# Editing a minibinder against a RimI-like acetylase

The target was a ribosomal protein S18 acetylase RimI-like enzyme.

Target sequence: MTEVSIRKAKIEDLKTLLEFEQGVIEAEKPLDPFLKKGDMFYYNIPNLITNKNIYLVVAVSNNKLVGSGYVRIDNSKQYHKNPLHGYVGFIYVKPDSRGQRISGKIIEALKNWSKENNLNELRLDVYHNNPAAIKSYERFGFNKSMINMRMEI

Starting binder: MLTEEEKKERRKIYDETMKGLEKQYKYQLKQAEELLENGAPEEEVQKVKDEIRESYEIAVKELKEKYLEE

Co-folded model of the target and the binder:
Amino acid sequence: MTEVSIRKAKIEDLKTLLEFEQGVIEAEKPLDPFLKKGDMFYYNIPNLITNKNIYLVVAVSNNKLVGSGYVRIDNSKQYHKNPLHGYVGFIYVKPDSRGQRISGKIIEALKNWSKENNLNELRLDVYHNNPAAIKSYERFGFNKSMINMRMEI
Amino acid sequence: MLTEEEKKERRKIYDETMKGLEKQYKYQLKQAEELLENGAPEEEVQKVKDEIRESYEIAVKELKEKYLEE
């Protein structure tokens, strides 16, 4: 039984975070028919590490990085009761480390940082055709809110 | 005092991380230029480029401070 710890990402984590990013992209390619073909990157990872309004963490097991996640302070729409919210992204756990509640530990760390920064609401996007992720996020306390719809023309 | 092995490992980490930073920087600037080509306002594209440069400069500074100074 290996202890898993969560810590803030460091700049020297960049190579591994780039690998995790590709893992997210590969998992999402079959879910999103609008993604470009070919090589791509989703994130400005150096900004995720250095920006004071963003809290990017890594999960560590046996001195190896096994997961990631961030929360970013975002403006809500004028008509929402919380003027700011935390947007959660880059939630990833390496396939061989799944089943150890690592994503739950990541989400808890992001929630705690968010509370310390006076946020009362977290938001995320999840693909409609990813029921496992949806169920996992619901278990953590997220509720479905809006559906983003697209039409190719 | 660092051993020769420790100096070599630190230089390896620096080189690999800098390579990743430079690759990300070039990619992100290219994506910002594509926004301009697709009709995004020049002021908004410039704000995006400024953010890209600032985050890159901060990351490079942190990496140098940790692995090259002293």
């Amino acid at each position: 039984m290996t202890e898993v710890s969560i810590r803030k990402a460091k700049i020297e984590d960049l190579k591994t975070l780039l690998e995790f990013e590709q893992g997210v992209i590969e998992a999402e390619k079959p879910l999103d028919p609008f993604l470009k073909k070919g090589d791509m990157f989703y994130y400005n990872i150096p900004n995720l590490i250095t920006n004071k309004n963003i809290y990017l963490v890594v999960a560590v097991s046996n001195n190896k990085l096994v997961g990631s996640g961030y929360v970013r302070i975002d403006n809500s729409k004028q008509y929402h009761k919380n003027p700011l919210h935390g947007y959660v992204g880059f939630i990833y756990v390496k396939p061989d480390s799944r089943g150890q509640r690592i994503s739950g530990k990541i989400i808890e760390a992001l929630k705690n940082w968010s509370k310390e920064n006076n946020l009362n609401e977290l938001r995320l996007d999840v693909y409609h055709n990813n029921p496992a992720a949806i169920k996992s996020y619901e278990r953590f306390g997220f509720n479905k809110s809006m559906i983003n719809m697209r039409m190719e023309i | 005092m660092l051993t020769e092995e420790e100096k070599k490992e630190r230089r390896k980490i620096y080189d690999e991380t800098m390579k990743g930073l430079e690759k990300q920087y070039k990619y992100q600037l290219k994506q910002a230029e594509e926004l301009l080509e697709n009709g995004a306002p020049e002021e908004e594209v410039q704000k995006v480029k400024d953010e890209i440069r600032e985050s890159y400069e901060i990351a490079v500074k942190e990496l140098k401070e940790k692995y090259l100074e002293e």

Every structure described here was computed, and the effect of each edit was inferred from those predictions rather than measured.

## Across from the target's K36 to N44 loop

The first design was Q28->R/E51->R. On the binder's first helix, Q28 hydrogen-bonded to target N44 and lay against it, while E51, on the second helix, only grazed target N47. The predicted interaction kept about the strength of the starting binder, which remained the template for further edits. R28 bonded to the backbone of target Y43 and rested on Y43 and N44, and R51 found no lasting partner. One polar contact had probably replaced another of similar worth.

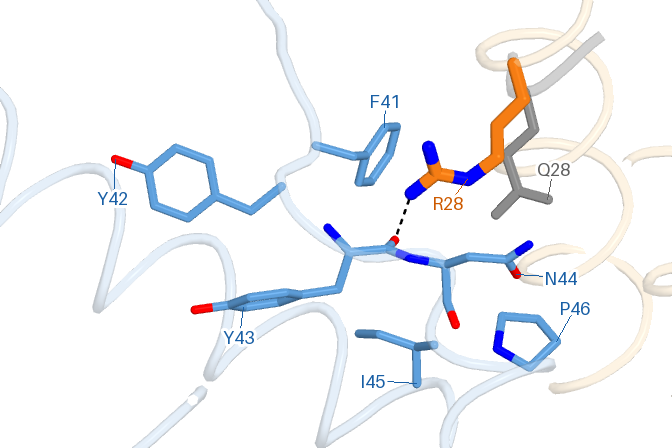
Q28->R beside target F41 to P46, with the old side chain gray, the new one orange and target residues blue. Each close-up shows one of several predicted models, with close polar atoms joined by dashes; the text counts only contacts that most of the models share.

E34->W/E51->L replaced two binder glutamates that brushed target K36 and N47, respectively. Next to the template, this design was predicted to bind worse. It could not be placed on the target with confidence, so there were no contacts to interpret. Hydrophobic side chains may have been ill suited to this polar rim.

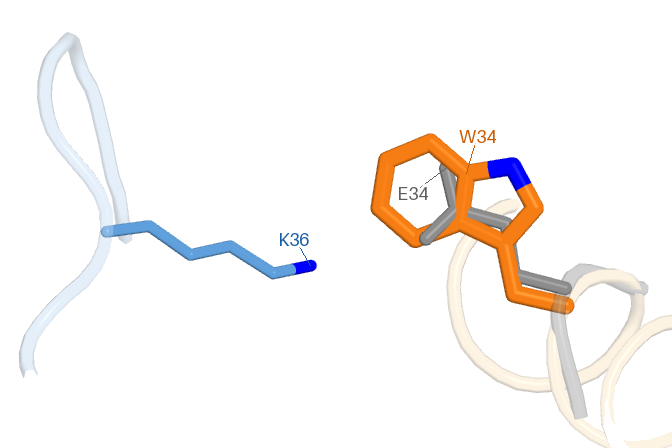
E34->W near target K36, with the variant laid onto the template's pose.

## Around target E12 and F41

K66->F changed a lysine near the end of the binder's second helix that formed a salt bridge with target E12 but also sat close to the positive charge of target K10. The prediction was a large gain in binding, and this design became the template. F66 lay against target E12. Elsewhere, binder K23 gained a salt bridge to target D39, and binder E16 and T17 settled against target K15, although binder Y27 lost its hydrogen bond to the backbone of target F41. The ring probably relieved the charge repulsion while still covering the aliphatic stem of E12.

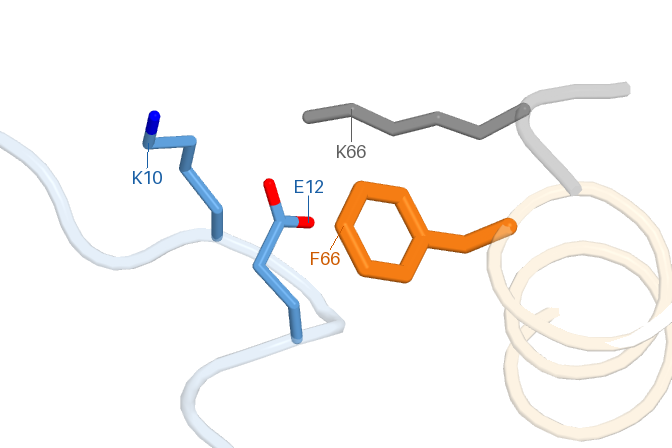
K66->F with target K10 and E12.

In Y27->D/L63->I, the binder gave up a tyrosine that rested on target M40 and F41 and a leucine that touched target I11. This was likely a severe setback for binding, and no reliable placement emerged. Aspartate cannot cover a methionine and a phenylalanine as a ring can, and its charge might repel target D39, but the isoleucine could also have been responsible.

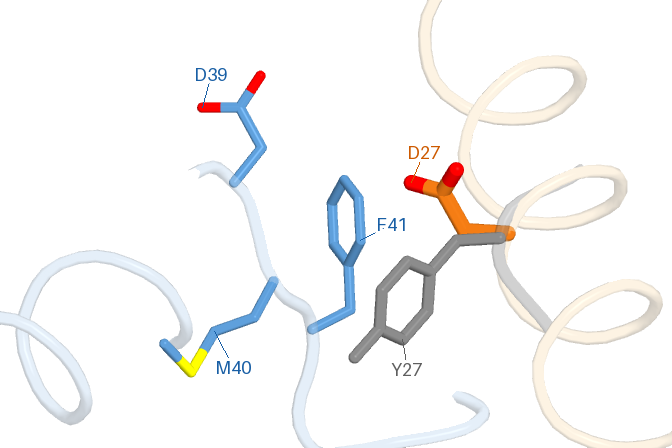
Y27->D near target D39, M40 and F41, with the variant laid onto the template's pose.

## The patch formed by target I11, L14 and P46

E51->D/A59->L altered the binder's second helix, where E51 now leaned on target N47 and A59 on target P46. The binder's modelled hold on the target was weaker. L59 reached target I11, L14, P46 and I49, whereas D51 made no consistent contact and binder S55 lost a hydrogen bond to target N44. The leucine may have been bulky enough to shift the helix, or the shorter acid may have been the problem. Broader hydrophobic contact was evidently no guarantee of improvement.

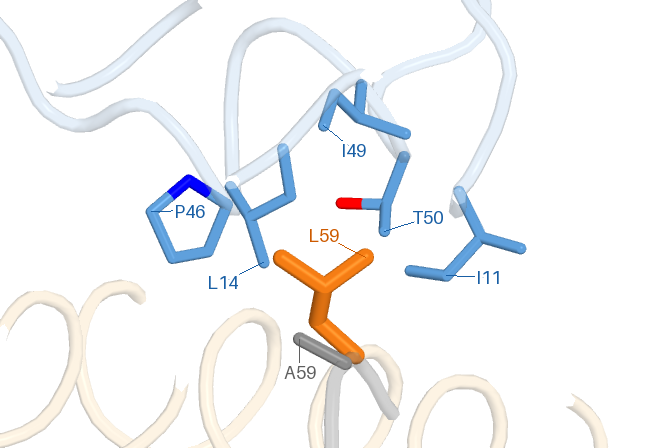
A59->L among target I11, L14, P46, I49 and T50.

The next design, L21->K/F66->H, replaced the binder leucine that sat on target L14 and P46, along with the ring beside target E12. The computed interaction lost strength against the template. The binder adopted a different pose, in which neither new residue kept hold of the target. Burying a lysine on a hydrophobic patch is costly and could explain the move, though the histidine's share was not separable.

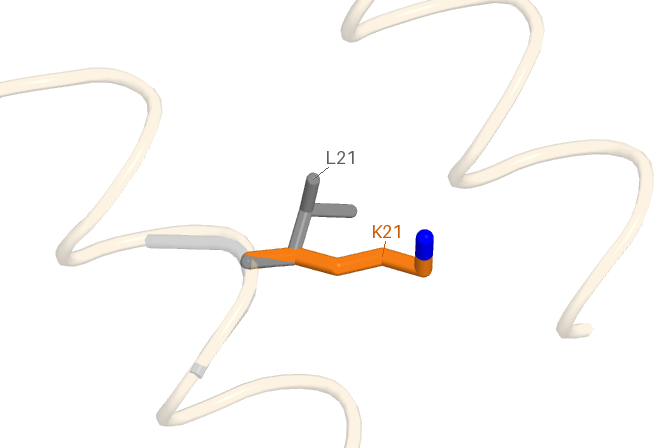
L21->K, with the old binder laid onto the new pose and no target residue near enough to draw.

T17->I changed a threonine on the binder's first helix that touched target L14 and K15. Compared with the template, it was predicted to bind far worse. I17 retained L14 but not K15, and binder Q24 lost its hydrogen bond to the backbone of target I45. A new salt bridge from binder E16 to target K15 did not compensate. The larger side chain may have nudged the helix out of its seat, although such modest changes hardly account for so large a loss.

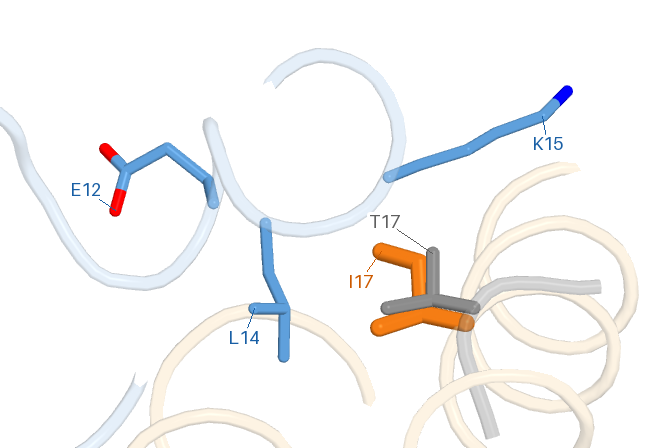
T17->I with target E12, L14 and K15.

A59->N/F66->M edited the binder alanine on target P46 and the phenylalanine on target E12. The binding prediction was a heavy loss. The binder sat differently, with neither N59 nor M66 steadily engaged. An amide would find few hydrogen-bond partners on this nonpolar patch, and methionine lacks the flat, rigid face of a ring, so either edit could have contributed.

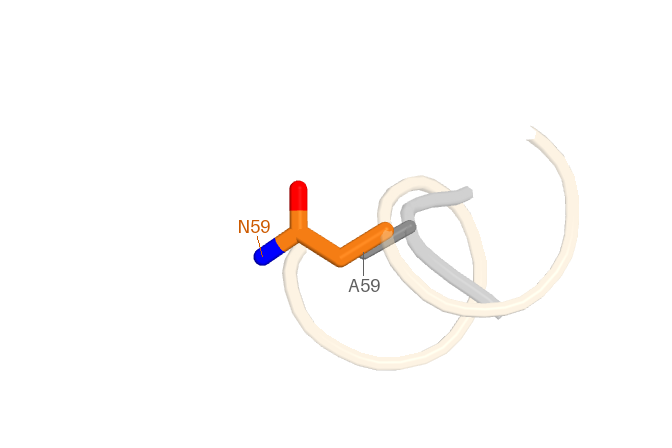
A59->N, with the old binder laid onto the new pose and no target residue within drawing range.

## Along target D39 to N47

Q24->E put an acid in place of a well-connected binder amide. Q24 had hydrogen-bonded to target E21 and to the backbone of target Y43 and I45, while lying against L18 and F41. The edit was likely a major setback for binding. E24 merely touched target N44, and the bonds from binder K23 to target D39 and from binder Q28 to target Y43 disappeared too. Glutamate has nearly the same shape, but its carboxylate cannot donate hydrogen bonds and would repel target E21, which probably undid the network.

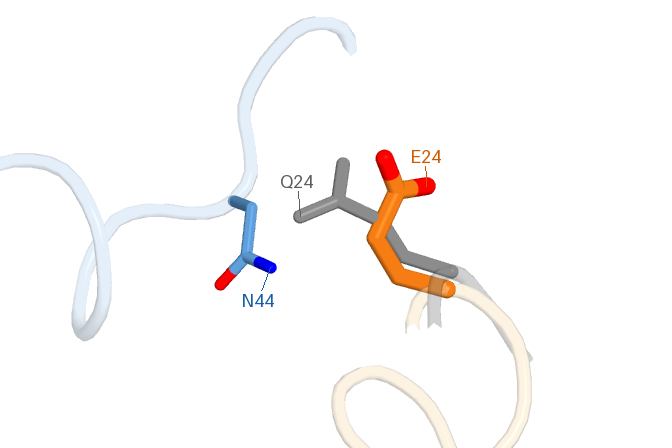
Q24->E with target N44, the old binder laid onto the new pose.

S55->V removed a binder hydroxyl that bonded to target N44, at a position nestled against target P46 and N47. The predicted hold on the target was essentially unchanged, and the template kept its serine. V55 still met P46 and N47 without the hydrogen bond, while binder E51 slipped off N47. Extra nonpolar surface may have offset what was lost.

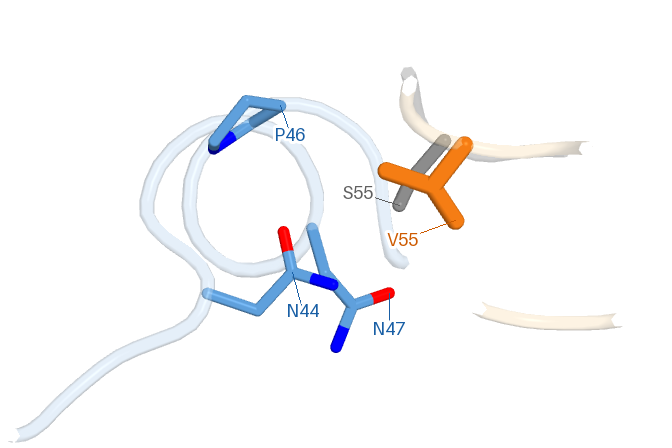
S55->V with target N44, P46 and N47.

K23->W replaced the binder lysine that paired with target D39 and lay along target F41. The modelled interaction was much weaker than the template's. W23 touched both residues but could not form the salt bridge, and binder Q24 lost its bond to the backbone of target I45. The charge probably mattered here, and the bulky indole may also have disturbed its neighbour.

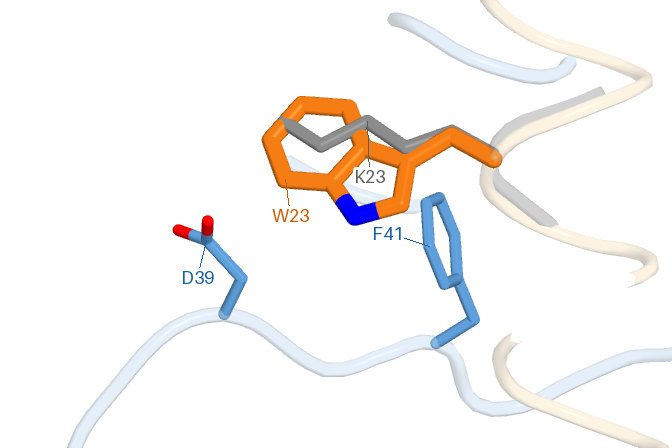
K23->W with target D39 and F41.

L21->Q/Q28->S combined an edit at the binder leucine on target L14 and P46 with one at the glutamine that bonded to the backbone of target Y43 and touched N44. This design was expected to bind far worse than the template. In its altered pose, Q21 had no stable partner and S28 just skimmed target L14 and L18. Loss of a hydrophobic anchor seemed a plausible cause, though serine also lacked the reach of glutamine.

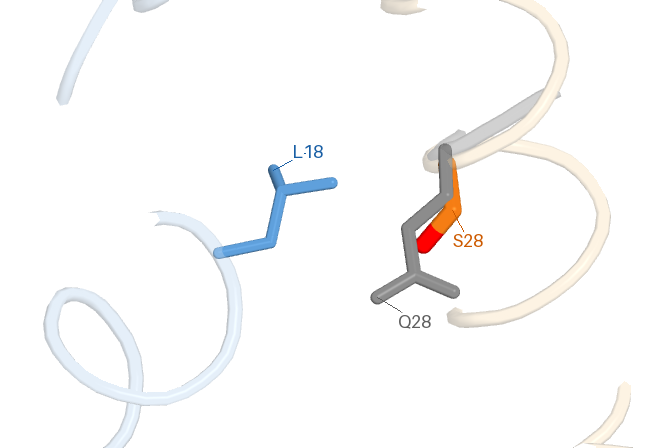
Q28->S near target L18, with the old binder laid onto the new pose.

## Target I11 and the loop at the far end

A59->V/E62->M changed neighbouring turns of the binder's second helix, where A59 met target P46 and E62 met target I11. The prediction was a gain in binding, and both edits joined F66 in the template. V59 bridged I11 and P46, and M62 lay on I11. Nearby, binder I58, L63 and F66 picked up target T50, L14 and I11, respectively. A slightly larger residue at 59 and an uncharged one at 62 probably enclosed I11 better, but neither edit was tested alone.

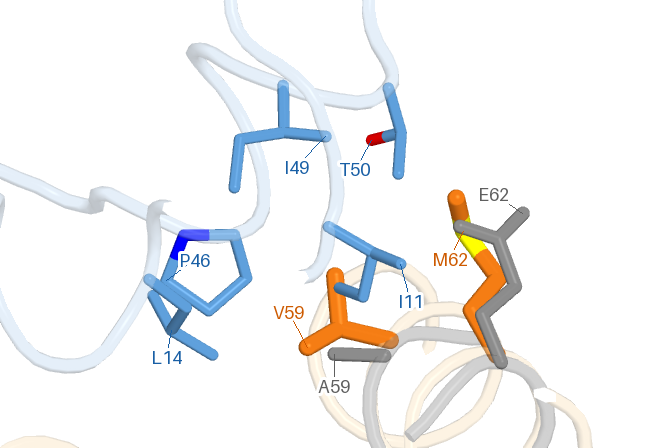
A59->V/E62->M among target I11, L14, P46, I49 and T50.

E34->N/M62->I replaced a binder glutamate that by now formed a salt bridge with target K36, together with the methionine on target I11. The pair was likely a setback for binding. N34 lost touch with the target, and binder Q31 also lost its hydrogen bond to K36. I62 still met I11, but binder F66 no longer did, and binder I58 left target T50. Either the missing charge or the shorter, branched side chain at 62 could explain the decline.

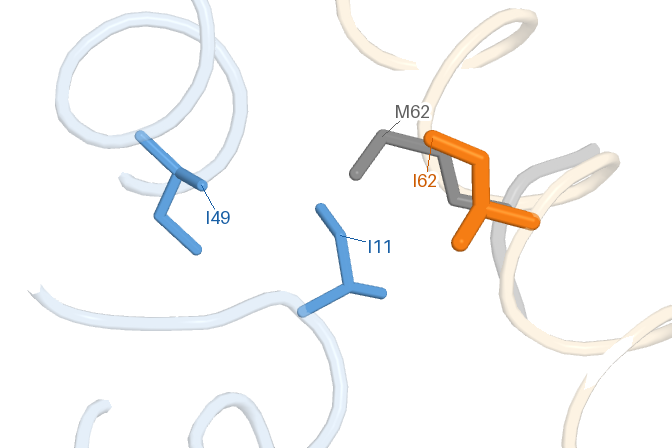
M62->I with target I11 and I49.

Y27->L/V59->A exchanged the binder ring on target M40 and F41 and reverted the valine on target I11 and P46. The binder's computed hold was far weaker. L27 touched target D39 and F41 but not M40, and A59 reached only P46. Hydrogen bonds from binder Q24 to target I45 and from binder Q31 to target K36 also went. Trimming side chains on both helices probably loosened the fit, with each edit's share unknown.

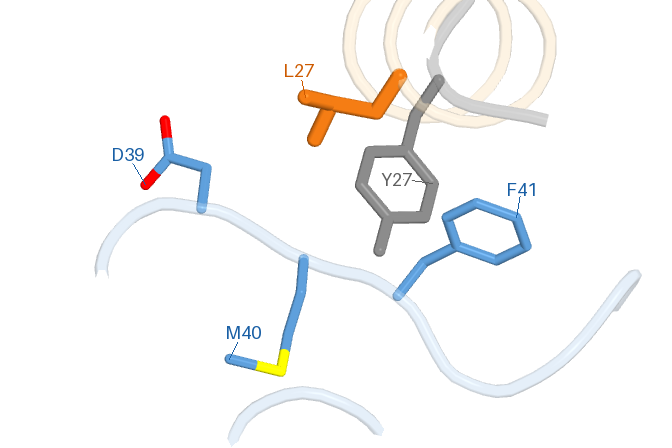
Y27->L with target D39, M40 and F41.

## The edges of the interface and the target's I11 to L18 helix

F66->W enlarged the binder ring that covered target I11 and E12. The predicted interaction stayed about as strong as the template's, and the edit was not carried forward. W66 covered the same residues, and binder E16 gained a salt bridge to target K15. The larger ring apparently found little additional surface to use.

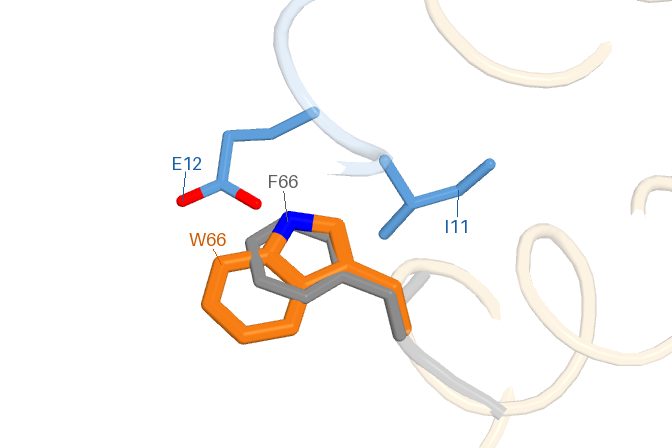
F66->W with target I11 and E12.

K26->R changed a residue on the binder's first helix that had no persistent contact with the target. This design was predicted to bind about as well as the template, which stayed as it was. R26 did not engage the target either, so a swap that preserved the charge presumably had little to affect.

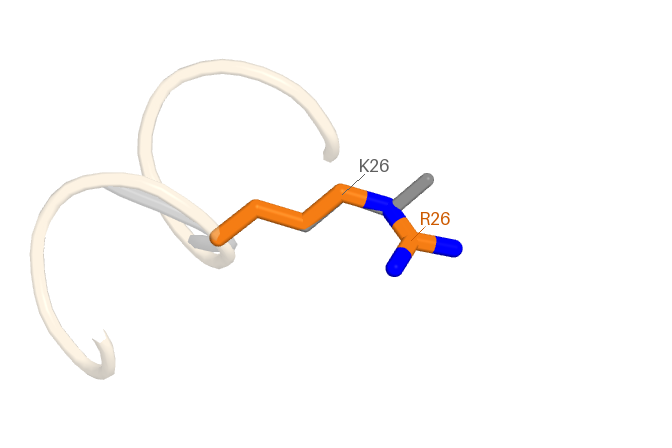
K26->R, with no target residue close enough to draw.

F66->Y added a hydroxyl to the binder ring lying on target I11 and E12. The prediction was no real change in binding, and phenylalanine was retained. Y66 kept the same partners. Together with the tryptophan result, this suggested that any of the three large aromatic side chains could serve here.

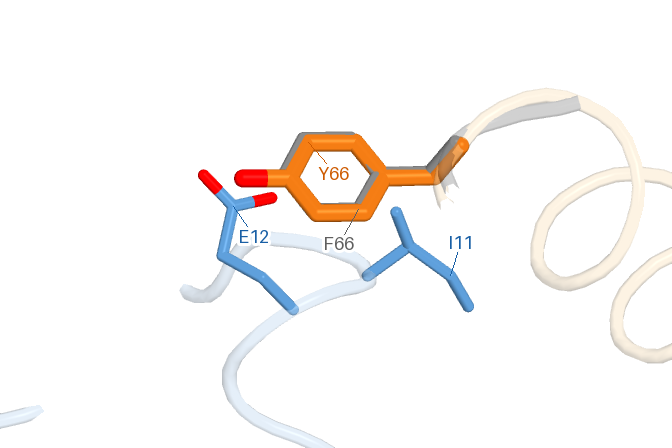
F66->Y with target I11 and E12.

L21->R/L63->I edited two binder leucines, L21 on target L14 and P46, and L63 on target I11 and L14. This was likely a large setback for binding. The binder took up another pose, and neither new residue held a steady contact. As with lysine and glutamine, a polar residue at 21 coincided with displacement, which pointed to a need for hydrophobic packing there. However, each of those designs carried a second edit, and L63->I had already appeared in a poor one.

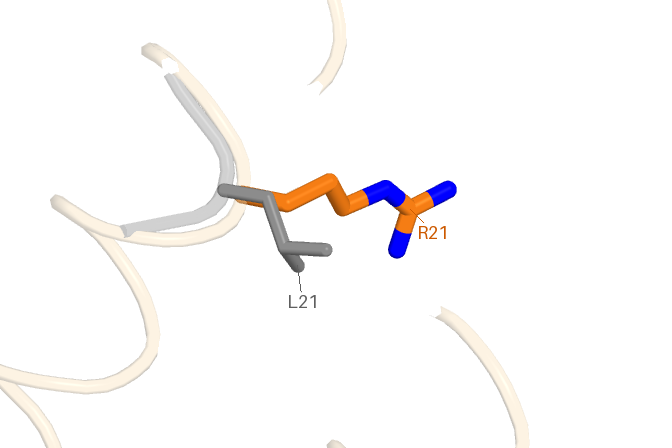
L21->R, with the old binder laid onto the new pose and no target residue near enough to show.

## The interface as a whole

The best design carried A59->V/E62->M/K66->F. It was predicted to bind far better than the starting binder, and its interface was modelled with confidence.

Final binder: MLTEEEKKERRKIYDETMKGLEKQYKYQLKQAEELLENGAPEEEVQKVKDEIRESYEIVVKMLKEFYLEE

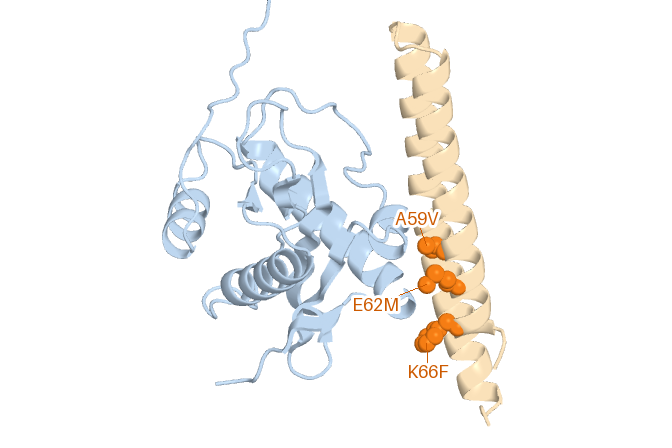
The final complex, with the target pale blue, the binder pale orange and side chains that differ from the start as orange spheres.

On target I11, L14 and P46, the predictions favored a closely fitted hydrophobic surface, supplied by binder L21, V59, M62 and L63, although the evidence for each came from paired edits. The clearest single preference was at binder position 66, beside target E12, where phenylalanine far outperformed lysine, and tyrosine or tryptophan did about as well as phenylalanine.

Along the target's loop, they favored specific polar partners: glutamine at binder 24 for target E21 and the backbone of Y43 and I45, and lysine at binder 23 for target D39. Less directly, they supported tyrosine at binder 27 over target M40 and F41, and glutamate at binder 34 opposite target K36. Binder positions 26, 28, 51 and 55 each tolerated at least one substitution.

The predictions argued against an acid at binder 24, tryptophan at 23 and isoleucine at 17, and more tentatively against polar residues at 21 or 59 and leucine at 59. Overall, they favored filling in modestly around target I11 while leaving the hydrogen bonds of binder Q24 intact.